# Designing a minibinder against RsfS

The target is the ribosomal silencing factor RsfS from Caldisericum exile.

Target sequence: MLLFWYNMSMKGKRLANFIVKVMEEKKGEDIKILDVKKLTIVTDYFVICTGNVSEHCDAISYEVEEKLKKKQITPISIDKGTDSSWIAMDYGSVIVHIMTEEKRKFYDLERIWEEVGPKITPKRKLKS

Starting binder sequence: PTLEDRMDERLDKMADLPEEEAMRELGKIFPGLGRDPELAELYEESQKELKKRNKERQARKANQ

All structures and binding effects described here, however reasonable they look, are computed and not measured.

## Design 1: M7→K and K13→R

With M7→K and K13→R in the binder's first helix, predicted affinity decreases. Originally, M7 grazes the target's I112 and K13 rests against its F106. The variant cannot be placed reliably, and either mutation could be responsible. The starting design remains the current lead.

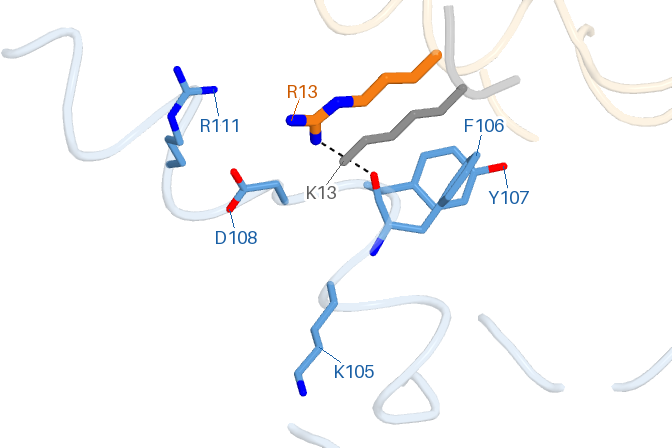
K13→R near target F106 and Y107, with the old side chain gray, the new one orange and target residues blue. Each close-up shows one of several predicted models, with close polar atoms joined by dashes; only those that persist from model to model count as bonds in the text.

## Design 2: P1→D

P1→D, at the binder's N-terminus, leaves predicted affinity essentially unchanged. Proline only brushes target V116 and aspartate finds no lasting partner, so this position seems to contribute little. The mutation is not kept.

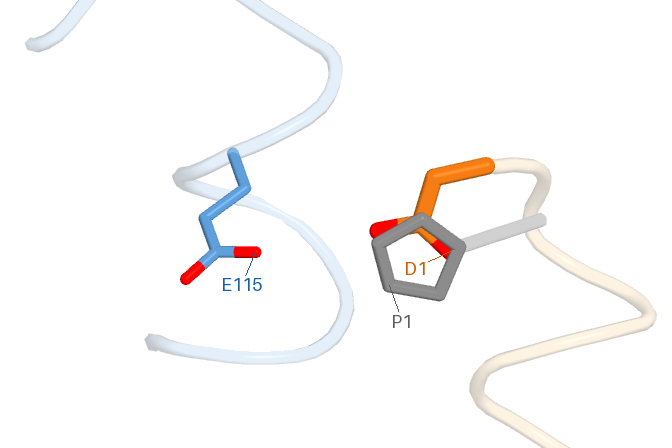
P1→D near target E115.

## Design 3: R6→E and K28→Q

The combination of R6→E and K28→Q scores below the current lead. R6, in the first helix, lies against target R111 and I112 and hydrogen-bonds to the R111 backbone. K28, in the second, contacts target D79, W86 and A88 and bonds to the W86 backbone. Glutamate cannot donate hydrogen bonds as arginine does, but with no dependable pose the cause stays open.

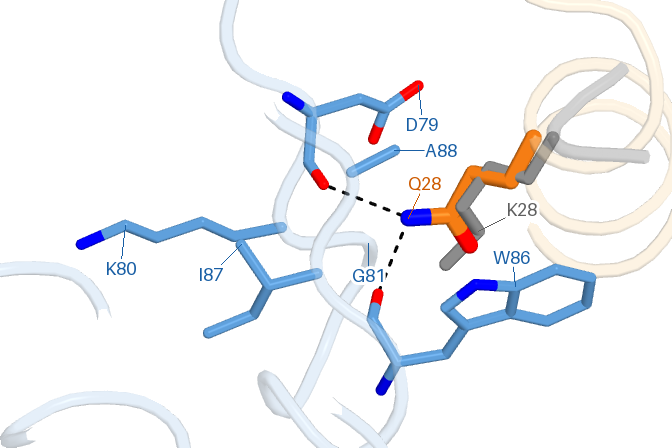
K28→Q near target D79, W86 and A88.

## Design 4: L3→F and K28→E

A binder carrying L3→F and K28→E is less likely to bind, by the model. L3, early in the first helix, normally touches target I112. The variant's placement is uncertain: phenylalanine may be too bulky, or E28 may be repelled by target D79.

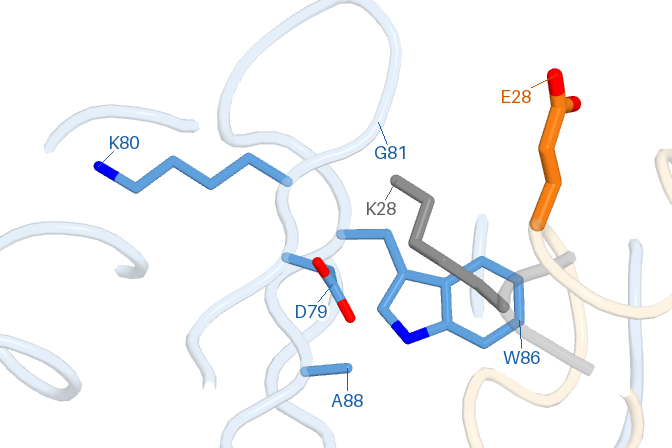
K28→E near target D79, K80 and W86.

## Design 5: M14→E

M14→E, in the first helix, ranks lower. Methionine lies against target Y107, and with glutamate the model settles on no clear binding mode. A carboxylate is probably a poor substitute for a nonpolar chain beside this ring.

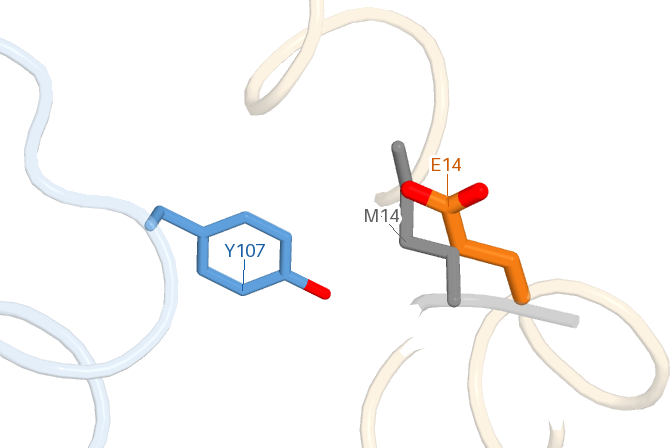
M14→E beside target Y107, with the variant laid onto the earlier pose.

## Design 6: E25→D and K28→L

Predicted affinity increases sharply with E25→D and K28→L, both in the second helix. The shorter D25 preserves glutamate's salt bridge to target K103, hydrogen bond to Y107, and contacts with W86 and Y107. L28 still meets target D79 and W86 but gives up A88 and the backbone bond. Binder L17 now reaches target F106. These modest changes do not readily explain so large a gain. This design becomes the current lead.

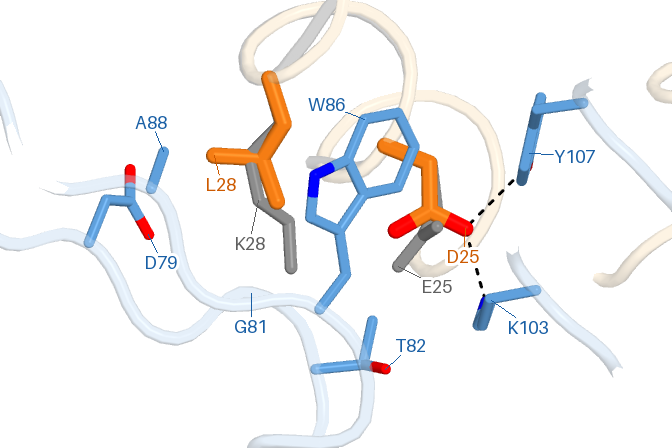
E25→D and K28→L near target D79, W86, K103 and Y107.

## Design 7: K13→W and R35→V

The variant with K13→W and R35→V scores far below the current lead. W13 touches target F106 and Y107 but lacks lysine's hydrogen bond to the F106 backbone. In the loop after the second helix, V35 contacts target I41, forfeiting arginine's salt bridge to D90 and bond to the V42 backbone. The binder also shifts. Added nonpolar contact apparently fails to replace these polar anchors.

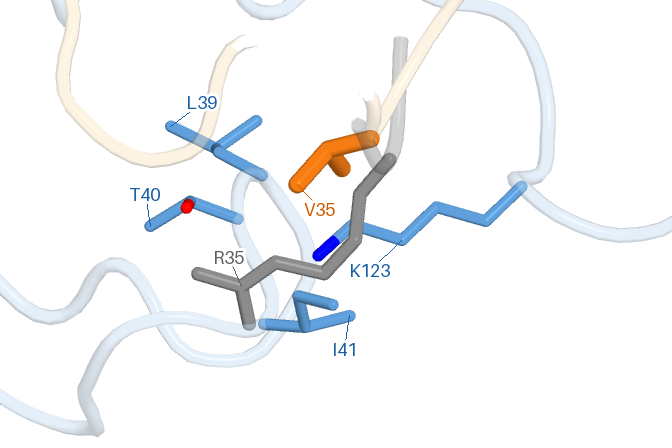
R35→V near target T40 and I41, with the old binder laid onto the new pose.

## Design 8: L28→K

Reverting with L28→K gives a design that ranks about level with the current lead. Lysine recovers the contact with target A88 and the W86 backbone bond, while binder R6 loses a bond to the target's E114 backbone. Since either residue serves here, E25→D probably accounts for most of the earlier gain. L28 stays.

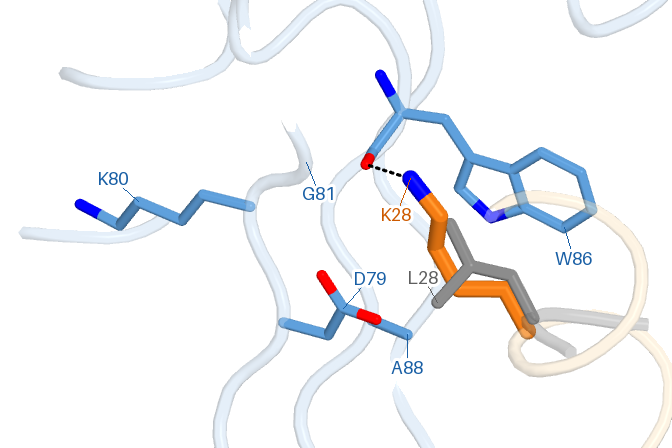
L28→K near target D79, W86 and A88.

## Design 9: M7→I and L39→I

Together, M7→I and L39→I make the binder more likely to bind, by the model. I7 keeps methionine's contact with target I112. In the third helix, I39 retains leucine's contact with target W113 and adds T40 and V42. Isoleucine's branching may fit this largely nonpolar surface better, though neither mutation is tested alone. Both enter the current lead.

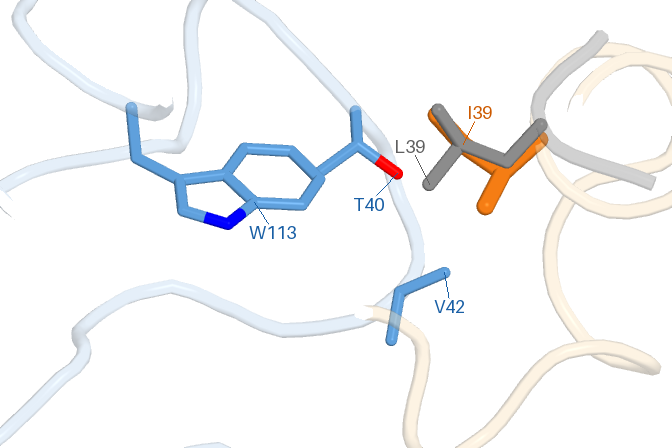
Binder L39→I near target T40, V42 and W113.

## Design 10: R10→Y and K13→R

Introducing R10→Y and K13→R into the first helix decreases predicted affinity. R13 reproduces lysine's interactions with target F106. Y10 keeps arginine's contacts with target Y107 and I112 and its bond to the Y107 backbone, but drops the bond to the D108 backbone. Binder D36 also loses its bonds to target T40 and I41. Tyrosine may be unable to bridge backbone groups as arginine does, although R13 could share the blame.

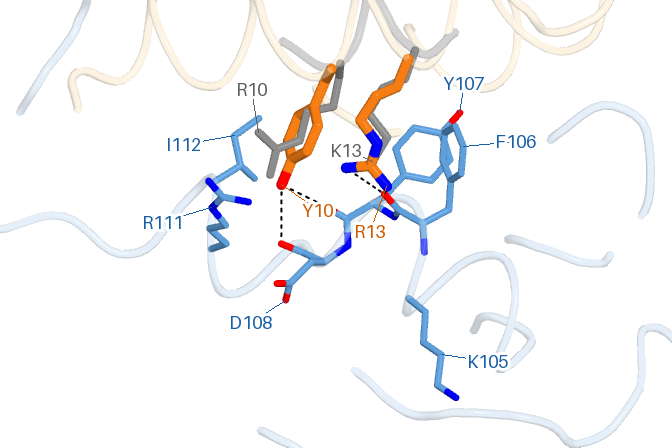
R10→Y and K13→R near target F106, Y107, D108 and I112.

## Design 11: I7→R

On its own, I7→R ranks far lower. Isoleucine's contact with target I112 disappears, and arginine finds no steady replacement. Binder I39 loses target W113, and a new salt bridge from binder R10 to target D108 does not compensate. Along with M7→K in design 1, this suggests that position 7 tolerates positive charge poorly.

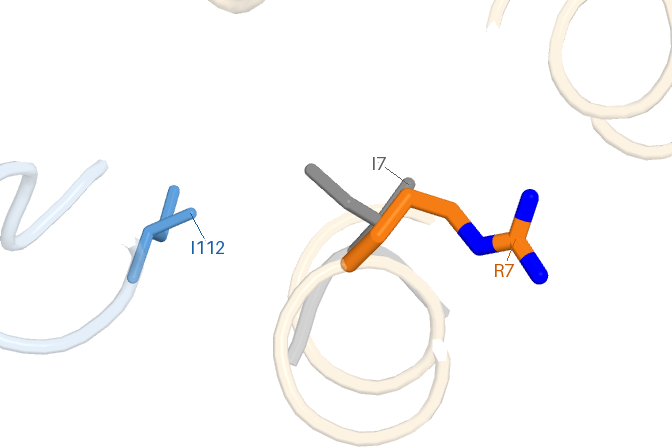
I7→R beside target I112.

## Design 12: R10→K and I39→E

Predicted affinity decreases steeply with R10→K and I39→E, and no trustworthy pose emerges. Lysine may struggle to match arginine's bonds to the backbone of target Y107 and D108, while glutamate brings charge to where isoleucine meets target V42 and W113. Their effects cannot be separated.

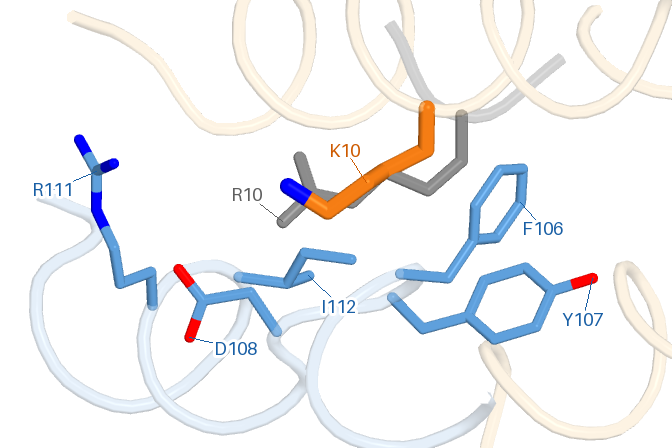
R10→K near target Y107, D108 and I112.

## Design 13: R6→I and D36→W

R6→I paired with D36→W scores below the current lead. I6 touches target V116, giving up arginine's I112 contact and E114 backbone bond. In the loop, W36 lies against target I41 and V42 but lacks aspartate's bonds to T40 and the I41 backbone. As in design 7, trading hydrogen bonds for nonpolar contact appears costly.

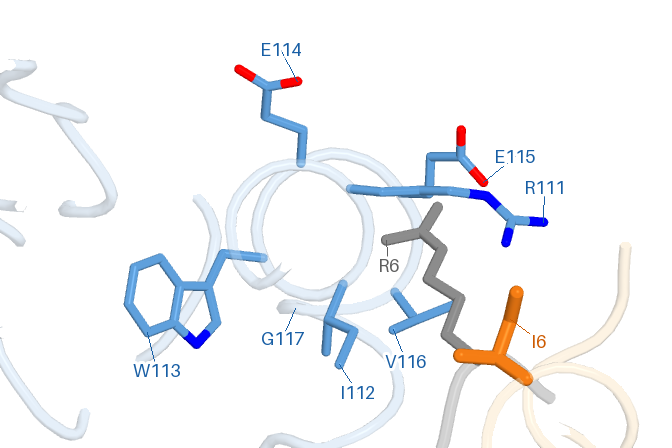
R6→I near target I112, E114 and V116.

## Design 14: P31→K

The loop mutation P31→K ranks higher. Proline touches target I95 and H97. Lysine leaves H97 but extends along I95, A88, S77 and D79, hydrogen-bonding to S77 and forming a salt bridge with D79. Its hydrocarbon stem and charged tip seem well matched to this mixed patch of strands. The gain comes even though binder I7 and I39 lose target I112 and W113, respectively. K31 joins the current lead.

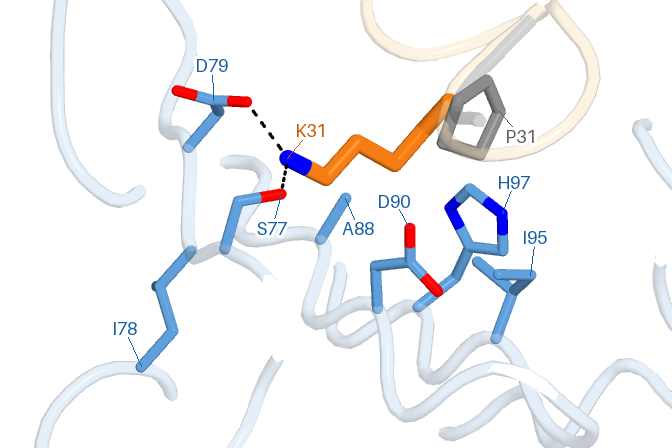
P31→K near target S77, D79, A88 and I95.

## Design 15: M14→L and E38→K

With M14→L and E38→K, the binder is much less likely to bind, by the model. L14 still meets target Y107. In the third helix, E38 only skims target I120, and K38 has no stable partner. Elsewhere, binder L3 and L17 lose target W113 and F106, and binder R6 exchanges its backbone bond to target R111 for a like-charge encounter. The mutated sites themselves offer little explanation.

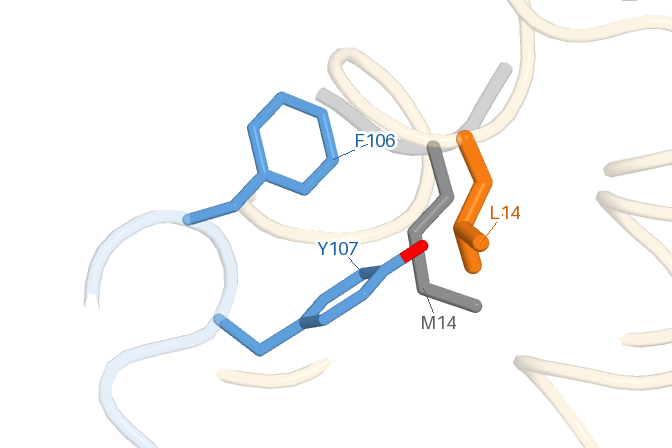
M14→L near target F106 and Y107.

## Design 16: G32→F

G32→F, in the loop, scores far below the current lead. Glycine makes only glancing contact with target V42, D90 and I95, whereas phenylalanine meets F46, A88, D90, I95 and H97. However, binder L3 loses target W113, and binder R6 and R24 lose bonds to the backbone of target R111 and K80. The ring may wedge the partners apart, or the loop may need glycine's flexibility.

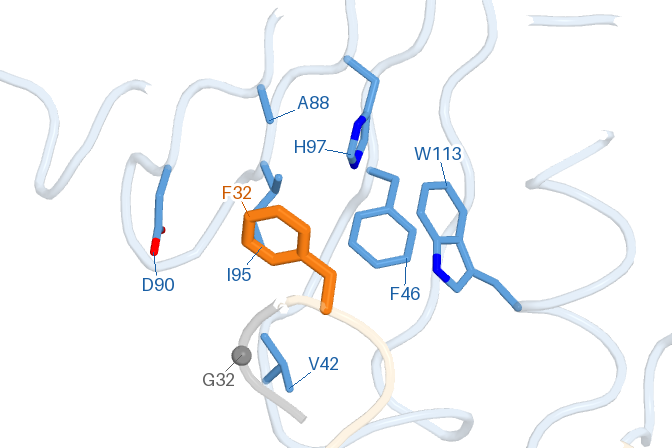
G32→F near target F46, D90, I95 and H97, with the old binder laid onto the new pose.

## The final design

Design 14 is the best overall, combining M7→I, E25→D, K28→L, P31→K and L39→I. It ranks far above the start, with a confidently modelled interface.

Final sequence: PTLEDRIDERLDKMADLPEEEAMRDLGLIFKGLGRDPEIAELYEESQKELKKRNKERQARKANQ

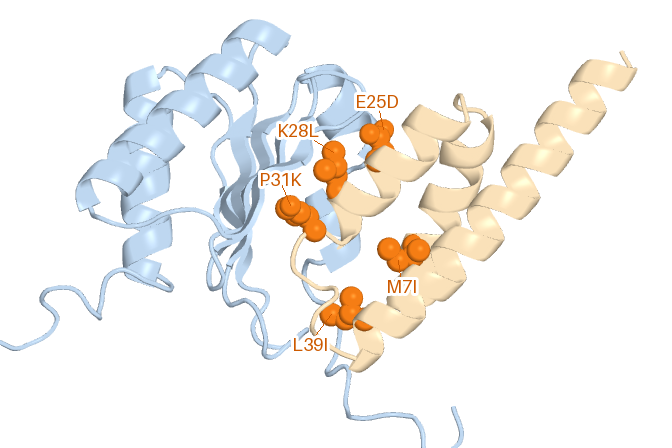
The final complex, with the target pale blue, the binder pale orange and the mutated side chains as orange spheres.

## What RsfS wants from a binder

The predictions favor nonpolar contact framed by polar anchors. Binder L3, M14, L17, I29, F30 and L33 cover an aromatic surface that includes target W86, F106, Y107 and W113. Binder R6, R10 and K13 donate hydrogen bonds to the target backbone between F106 and E114, while binder R35 and D36 hold target D90 and T40. These polar anchors appear worth preserving, though they were only changed in paired mutations.

The clearest modelled preferences are a short acid at position 25, facing target K103 and Y107, and lysine at 31, reaching target S77 and D79. Isoleucines at 7 and 39 are favored as a pair, and position 28 accepts leucine or lysine.

The predictions argue against positive charge at 7, an acid at 14, a bulky ring in place of G32, and swapping polar anchors for hydrophobic residues. Extra contact at one site need not raise predicted affinity when the rest of the interface loosens.